The site considered here, on a bacterial DUF1842 domain-containing protein, poses two chemical problems at once. Its strands present a mixed surface of nonpolar and polar side chains, which a binder must match in shape, while an adjoining glycine-containing loop offers largely backbone. The binder is an antibody Fv, varied by one mutation per round. All structures and binding effects described here are computed rather than measured.

The target sequence is: MSTQSNLAGAYLAQGTIGNVGMPGAPIVHFSFVVVPSQHKVSGAVQITQATENGNYSGQVTGTLYATGLGNVTQIVAVKGTIHSEGVMPIEIPFEAHLAIDGSWNGTGGFSYANTHVESVPVTSK

The starting design is: VH: QITLKESGPTLVKPTQTLTLTCTVSGFSLTDEAVNWIRQPPGKALEWLGVIFQIGFVLYNAAFMSRLTITKDNSKNQVVLTMNNMDPVDTATYYCARKHEDIARYALAYWGQGTLVTVSS VL: DIQMTQSPSSLSASVGDRVTITCKASQDISDYLAWYQQKPGKAPKLLIYDATNRFTGVPDRFSGSGYGTDFTFTISSLQPEDIATYFCQQYYDVPLTFGQGTKLEIK

Predicted starting complex, target first:
């Protein structure tokens, strides 16, 4: 991507939420378009988990705010609907919260179905 | 005029749950985050946590196993709940927020504080 | 956690004296530092933010300096109403942390 197009105020943030490398841990893979001037975040999430039918995907929207702190510079809250991957998808609500720096590294958590994960790494790609 | 005021019990027995309410006026909880801070007698201030405009909370890890911060935007209230109180938790409890014109997190507005004593 | 170490713990000075209090952070906090005044039985009052900026309504005799890990708070000419405890606070990272305070007394 050209650096000049990145100066328009919108950007792409990609990464993971979760304990990557921990067996059986659900991992959220995100790809968000961020418009900081409007406090907007939107995009896709994909959940992977090494279990039978443990994968989901969907679209989320949410908000981003600057904190005024030096390290945890941004907080993000997103929500949306995800569905199981397969012929008969089951739709369920999804939400996530991130406390991150400007490079989208930090900590966060997420909930879907009966799963709640908290205090796990957020790591940018 | 921006104000914050802490209210709740002043005496709590060990093992009981403390519930404190910070009532705010002159601003909306959808516009500014609110912090809880405590000060044991004669000791340094201890930050407990912050609830942001979007309802997301960051806790001090030392307290997060027994601490909950919630809010009700329509009632202008931020609520601190701390389980399993111990005499070492005796302190003055404050709520505070940053100044709206300062981009960074210096705490300009403080409540008067409420002393909570934990004893048998 | 970022530790804030303040020196001295207490200080006795005469009216008109220049008073200097220092604060050291355990890691680089840039200029994410505030100084507060606290009188007995009262909430802290913000004096200096972003290490060097006087907050609205704060008298000119109060000033701050420093960057990174070493910070200084100065009262250029001590007044009787300046009897209080003074402390620093970093807001670079959570948990927000405070110095232990310097109790200032008049001789």
């Amino acid at each position: 991507m050209s650096t000049q197009s990145n100066l328009a105020g919108a950007y792409l943030a990609q990464g993971t939420i979760g304990n990557v490398g921990m067996p059986g841990a659900p991992i959220v893979h995100f790809s968000f378009v961020v418009v900081p001037s409007q406090h907007k975040v939107s995009g896709a999430v994909q959940i992977t988990q090494a279990t039978e039918n443990g994968n989901y995907s969907g679209q989320v929207t949410g908000t981003l705010y600057a904190t005024g702190l030096g390290n945890v510079t941004q907080i993000v809250a997103v929500k949306g609907t995800i569905h199981s991957e397969g012929v008969m998808p089951i739709e369920i609500p999804f939400e996530a919260h991130l406390a991150i720096d400007g490079s989208w590294n930090g900590t966060g958590g997420f909930s879907y179905a009966n799963t709640h994960v908290e205090s796990v790494p957020v790591t940018s790609k | 005029q921006i104000t914050l005021k802490e209210s709740g019990p002043t005496l709590v027995k060990p093992t009981q749950t403390l519930t404190l309410t910070c009532t705010v006026s002159g601003f909306s909880l959808t516009d500014e985050a609110v912090n809880w801070i405590r000060q044991p007698p004669g000791k340094a201030l201890e930050w407990l946590g912050v609830i942001f405009q979007i309802g997301f909370v960051l806790y001090n890890a030392a307290f997060m196993s027994r601490l909950t911060i919630t809010k009700d935007n329509s009632k202008n209230q931020v609520v601190l709940t701390m389980n399993n109180m111990d005499p070492v938790d005796t302190a003055t409890y404050y709520c505070a927020r940053k100044h709206e014109d300062i981009a960074r997190y210096a705490l300009a507005y403080w409540g008067q504080g409420t002393l909570v004593t934990v004893s048998s | 956690d970022i530790q804030m170490t303040q020196s001295p713990s207490s200080l006795s000075a005469s009216v008109g004296d220049r008073v200097t209090i220092t604060c050291k952070a355990s890691q680089d906090i840039s200029d994410y530092l505030a100084w507060y005044q606290q009188k007995p039985g009262k909430a802290p009052k913000l004096l200096i933010y972003d290490a060097t900026n006087r907050f609205t309504g704060v008298p000119d005799r109060f000033s701050g300096s420093g960057y990174g890990t070493d910070f200084t708070f100065t009262i250029s000419s001590l007044q009787p109403e300046d009897i209080a405890t003074y402390f620093c606070q970093q807001y670079y990272d959570v948990p927000l942390t405070f110095g232990q305070g310097t109790k200032l007394e008049i001789k």

Residues are numbered sequentially along each chain, not by an antibody convention. Initially, heavy-chain CDR-H2 covers the strands around target Ile75, while heavy-chain CDR-H3 and light-chain CDR-L1 and CDR-L3 meet the target loop from Gly68 to Asn71.

## Round 1: light-chain Y92T

With light-chain Y92T, the predicted association with the target seems to deteriorate, and the starting design stands. Tyr92, in CDR-L3, lies against target Gly70 and Asn71 and forms backbone hydrogen bonds with both. Threonine keeps the bonds but loses the packing, suggesting that its short, β-branched side chain covers this loop too poorly.

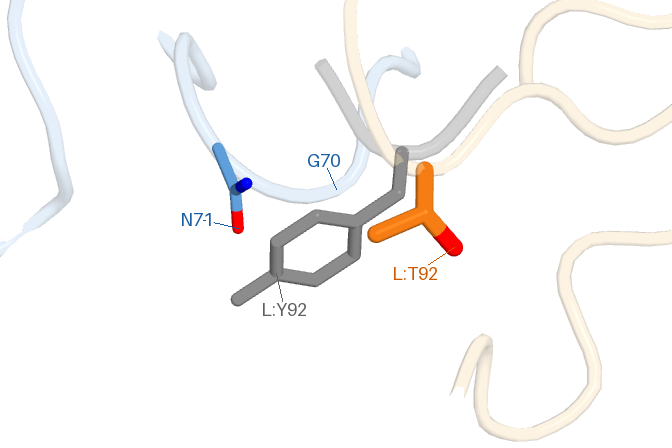
Light-chain Y92T beside target Gly70 and Asn71, with the old side chain in gray, the new one in orange and target residues in blue. Here and below, any dashes link polar atoms that lie close in one sampled model; a bond that most other predictions lack is treated as absent in the text.

## Round 2: heavy-chain Y105M

Should heavy-chain Y105M be made, recognition of the target is expected to improve, and the mutation is carried forward. At this CDR-H3 position, both residues contact target Leu69 and hydrogen-bond to Gly68, backbone to backbone. Elsewhere, light-chain Tyr91 loses its backbone bond to target Gly70. The contacts do not explain the gain, although flexible methionine may fit beside Leu69 more easily than a rigid ring.

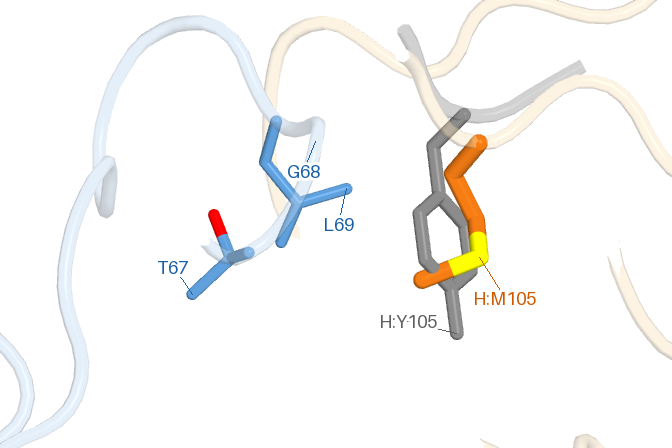
Heavy-chain Y105M with target Thr67, Gly68 and Leu69.

## Round 3: heavy-chain M105L

For predicted binding, heavy-chain M105L is essentially neutral, so Met105 stays. Leucine preserves the backbone bond to target Gly68 and the contact with Leu69, and also rests against Gly68. A branched aliphatic group apparently serves as well as the thioether.

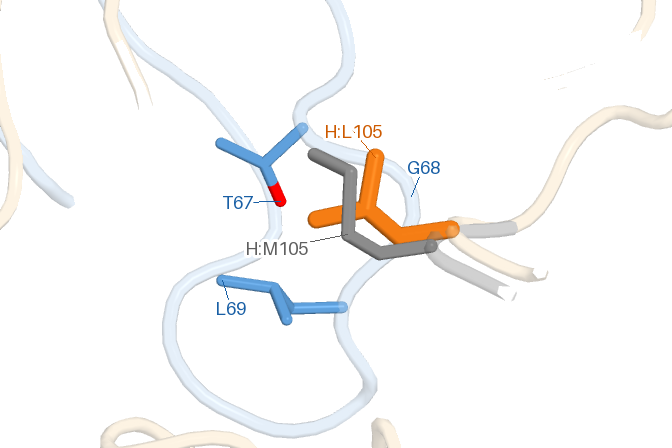
Heavy-chain M105L with target Thr67, Gly68 and Leu69.

## Round 4: heavy-chain I54P

Heavy-chain I54P is flagged by the model as probably binding more tightly than the best design so far, and is retained. Like isoleucine, this CDR-H2 proline sits on target Tyr65, Ile75 and Ala77, but neighbouring heavy-chain Gln53 now reaches Tyr65 too. Proline restricts backbone rotation, so it may hold CDR-H2 in a shape suited to the strands.

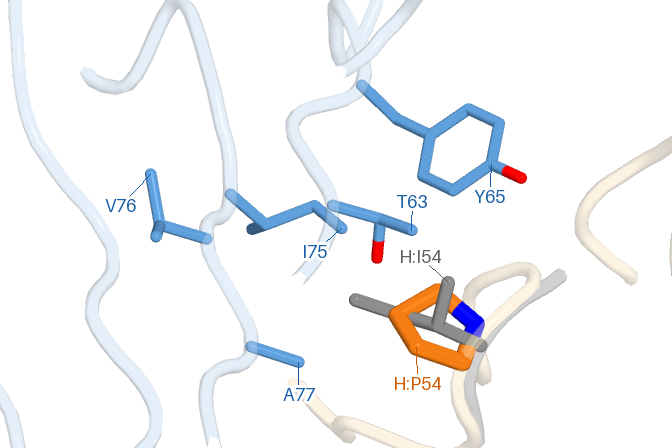
Heavy-chain I54P with target Thr63, Tyr65, Ile75, Val76 and Ala77.

## Round 5: heavy-chain Q53Y

The model indicates that heavy-chain Q53Y weakens the interface, so Gln53 remains. Both side chains lie against target Tyr65, and the ring acquires no further partner. Its bulk may be awkward here, but the contacts show no clear cause.

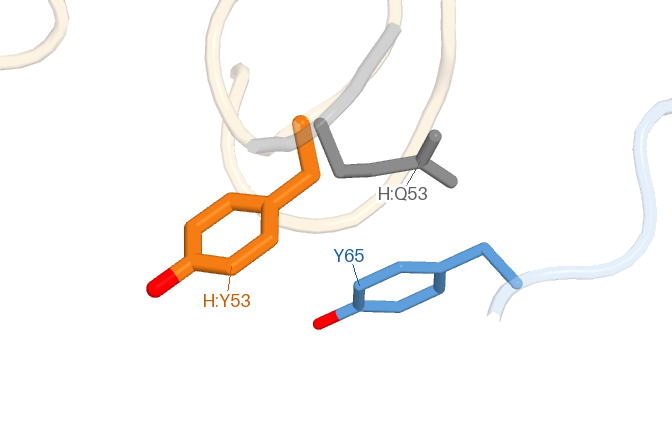
Heavy-chain Q53Y beside target Tyr65.

## Round 6: light-chain D93H

With light-chain D93H, the computed association seems to hold, and the mutation is not adopted. Asp93, in CDR-L3, rests against target Asn71 and hydrogen-bonds to it, whereas histidine only grazes that residue. The bond thus appears to contribute little, perhaps because water can replace it.

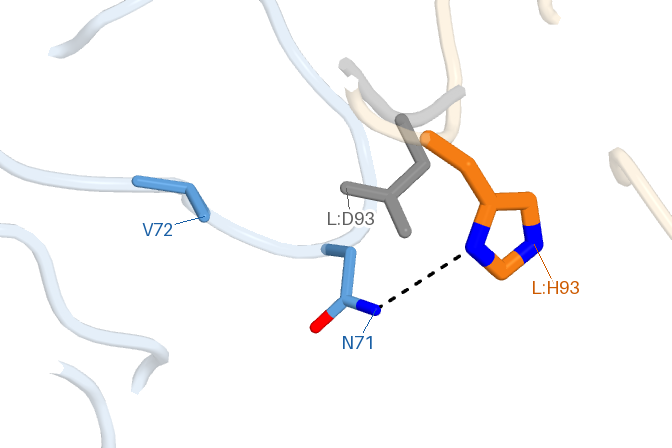
Light-chain D93H with target Asn71 and Val72.

## Round 7: heavy-chain M105Q

Should heavy-chain M105Q be made, recognition is predicted to continue largely unaltered, leaving Met105 in place. Glutamine keeps methionine's contacts, adds packing against target Gly68 and hydrogen-bonds to the Thr67 backbone. The cost of desolvating its amide may offset that bond. Methionine, leucine and glutamine fare alike, which suggests that their advantage over tyrosine lies in size or shape.

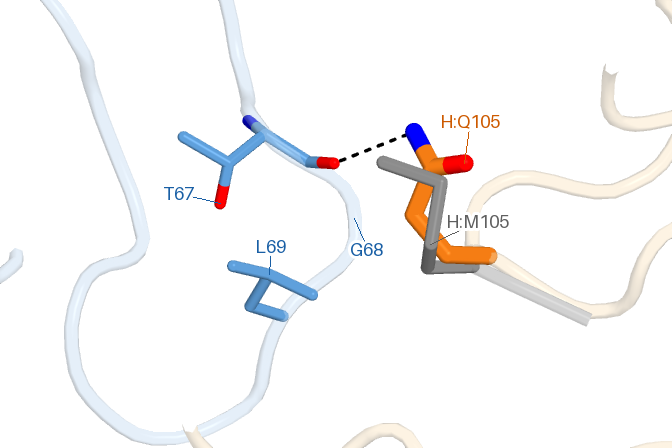
Heavy-chain M105Q with target Thr67, Gly68 and Leu69.

## Round 8: heavy-chain R104T

For modelled binding, heavy-chain R104T is about neutral, and it is set aside. Arg104, in CDR-H3, leans on target Gly68, which threonine scarcely reaches. Meanwhile, heavy-chain Met105 settles against Gly68, and light-chain Tyr91 regains its backbone bond to target Gly70. Either these shifts compensate or the arginine contact matters little.

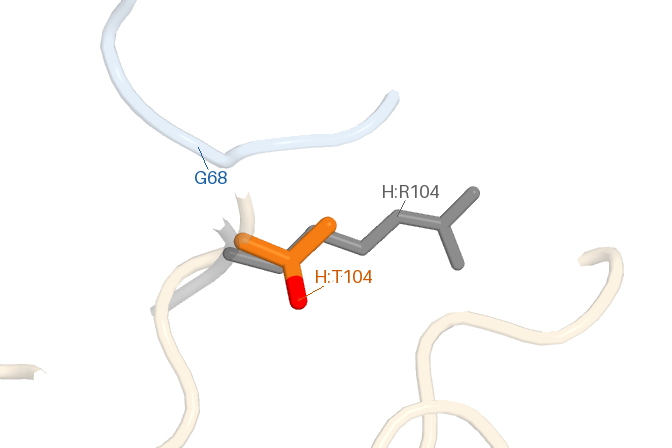
Heavy-chain R104T beside target Gly68.

## Round 9: light-chain Y92L

Light-chain Y92L is probably indistinguishable in predicted binding from the best design so far, which keeps Tyr92. Leucine maintains both the backbone bonds and the packing with target Gly70 and Asn71. The light-chain Tyr91 bond to Gly70 returns, while heavy-chain Arg104 loses its contact with target Gly68. Read alongside the threonine variant, this suggests that position 92 must cover the loop but need not be aromatic.

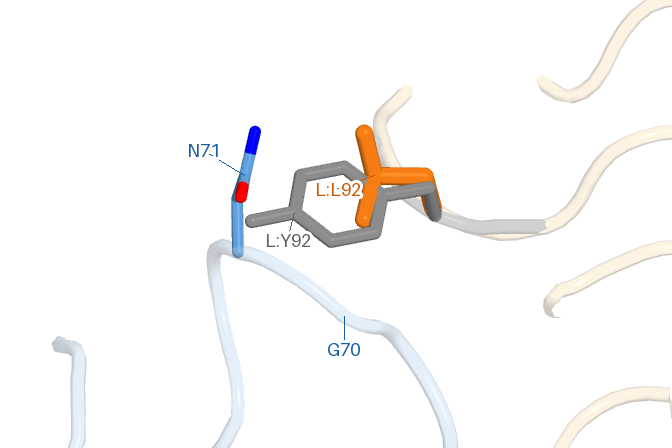
Light-chain Y92L with target Gly70 and Asn71.

## Round 10: heavy-chain R104N

According to the model, heavy-chain R104N leaves the interface about as strong, and Arg104 is kept. Asparagine lies against target Gly68 as arginine does, and light-chain Tyr91 again bonds to the target Gly70 backbone. With two uncharged replacements tolerated, a positive charge seems unnecessary here.

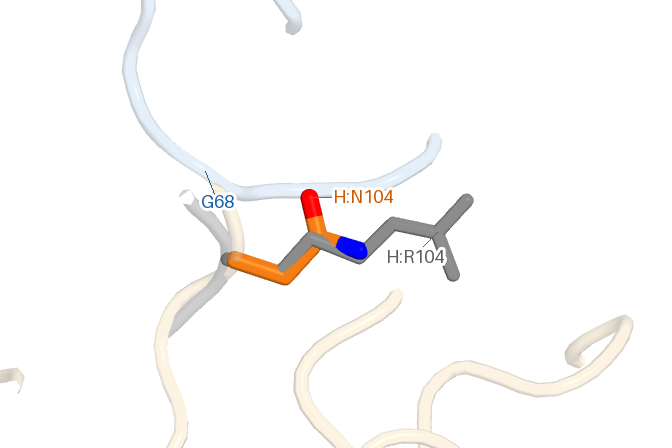
Heavy-chain R104N beside target Gly68.

## Round 11: light-chain L96M

With light-chain L96M, the predicted association appears steady, so Leu96 stays. This CDR-L3 leucine only brushes target Leu69, whereas the longer methionine packs against it. The pairing is chemically reasonable, but any benefit may be spent in ordering a more flexible side chain.

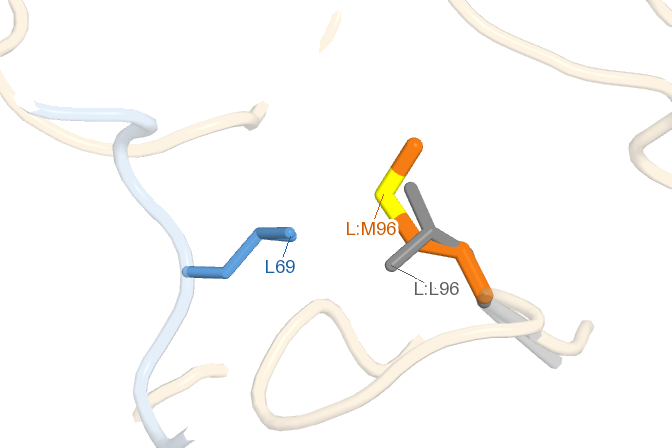
Light-chain L96M beside target Leu69.

## Round 12: light-chain D93T

Should light-chain D93T be introduced, recognition is expected to remain much the same, and the mutation is not carried forward. Threonine still hydrogen-bonds to target Asn71 but lacks aspartate's packing there, and heavy-chain Met105 loses its contact with target Leu69. Together with the histidine result, this points to a permissive position.

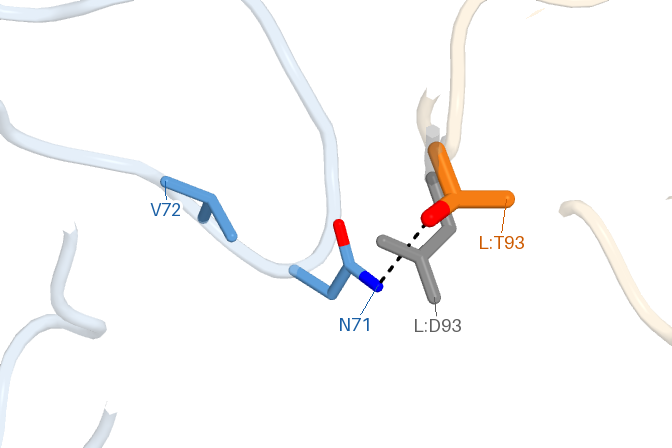
Light-chain D93T with target Asn71 and Val72.

## Round 13: heavy-chain F56V

For predicted binding, heavy-chain F56V is beneficial, and it joins Y105M and I54P. Phe56, in CDR-H2, spans target Ile75, His97 and Ala99, while valine contacts only Ile75 and His97. A lost contact does not itself explain an improvement. One possibility is that a compact nonpolar group sits on these strands with less strain.

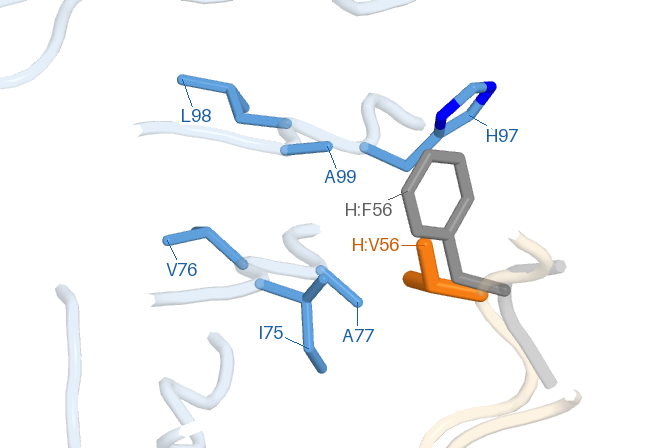
Heavy-chain F56V with the target strands around Ile75, His97 and Ala99.

## Round 14: heavy-chain F52R

Heavy-chain F52R is flagged as probably far looser in computed binding than the best design so far, and is rejected. Phe52, in CDR-H2, rests on target Thr67 and Ile75. Arginine keeps Ile75, trades Thr67 for Tyr65 and hydrogen-bonds to the target Ala66 backbone. Target Ile75 also loses heavy-chain Pro54 and gains heavy-chain Leu58, and the light-chain Tyr91 bond to target Gly70 reappears. The new contacts probably cannot repay the cost of placing a charge against nonpolar surface and disturbing the packing there.

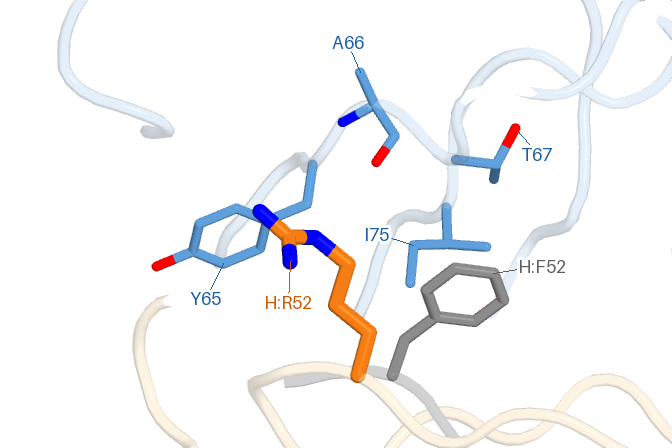
Heavy-chain F52R with target Tyr65, Ala66, Thr67 and Ile75.

## Round 15: light-chain Y32W

The model finds that light-chain Y32W leaves the strength of the interface roughly unchanged, so Tyr32 remains. This CDR-L1 tyrosine covers target Leu69 and Gly70. Tryptophan extends that coverage to Gly68, but heavy-chain Arg104 loses its own contact there, so one contact may simply replace another.

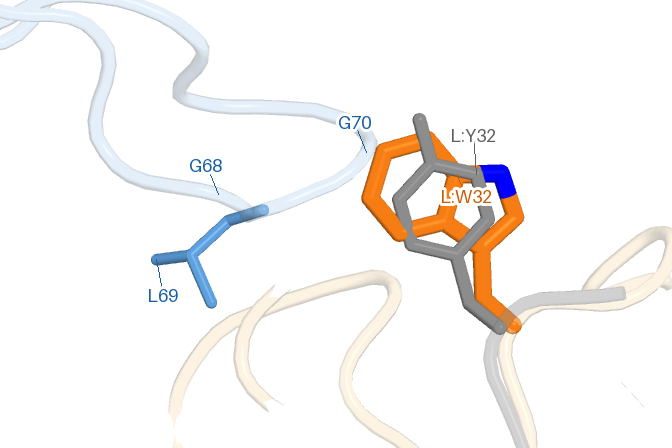
Light-chain Y32W with target Gly68, Leu69 and Gly70.

## The final design and the site's preferences

The best design overall carries heavy-chain I54P, F56V and Y105M. It ranks far above the start in predicted binding, and its interface is modelled with confidence.

Its sequence is: VH: QITLKESGPTLVKPTQTLTLTCTVSGFSLTDEAVNWIRQPPGKALEWLGVIFQPGVVLYNAAFMSRLTITKDNSKNQVVLTMNNMDPVDTATYYCARKHEDIARMALAYWGQGTLVTVSS VL: DIQMTQSPSSLSASVGDRVTITCKASQDISDYLAWYQQKPGKAPKLLIYDATNRFTGVPDRFSGSGYGTDFTFTISSLQPEDIATYFCQQYYDVPLTFGQGTKLEIK

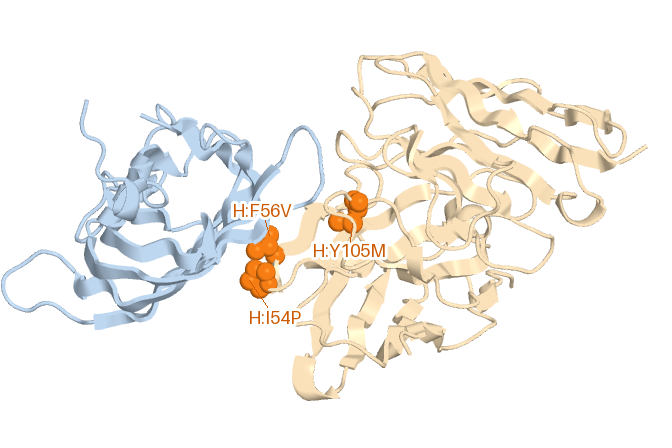
The final complex, with the target in pale blue, the binder in pale orange and the side chains that differ from the start as orange spheres.

On the strands, the predictions favor a largely nonpolar heavy-chain CDR-H2 surface centred on target Ile75: aromatic Phe52, rigid Pro54 and compact Val56, with Gln53 alongside target Tyr65.

Along the target loop, they favor backbone hydrogen bonds supported by side-chain packing. Heavy-chain position 105 bonds to Gly68 and suits a medium-sized, nonaromatic residue such as methionine, leucine or glutamine. Light-chain position 92 bonds to Gly70 and Asn71 and suits a side chain large enough to cover the loop, such as tyrosine or leucine. Heavy-chain position 104 and light-chain positions 32, 93 and 96 accept the alternatives tried without evident gain.

The predictions argue most strongly against arginine at heavy-chain position 52. They also disfavor the aromatic residues tried at heavy-chain positions 53, 56 and 105, and threonine at light-chain position 92. An extra hydrogen bond or contact is not sufficient to improve predicted binding at this site, where fit appears to matter more.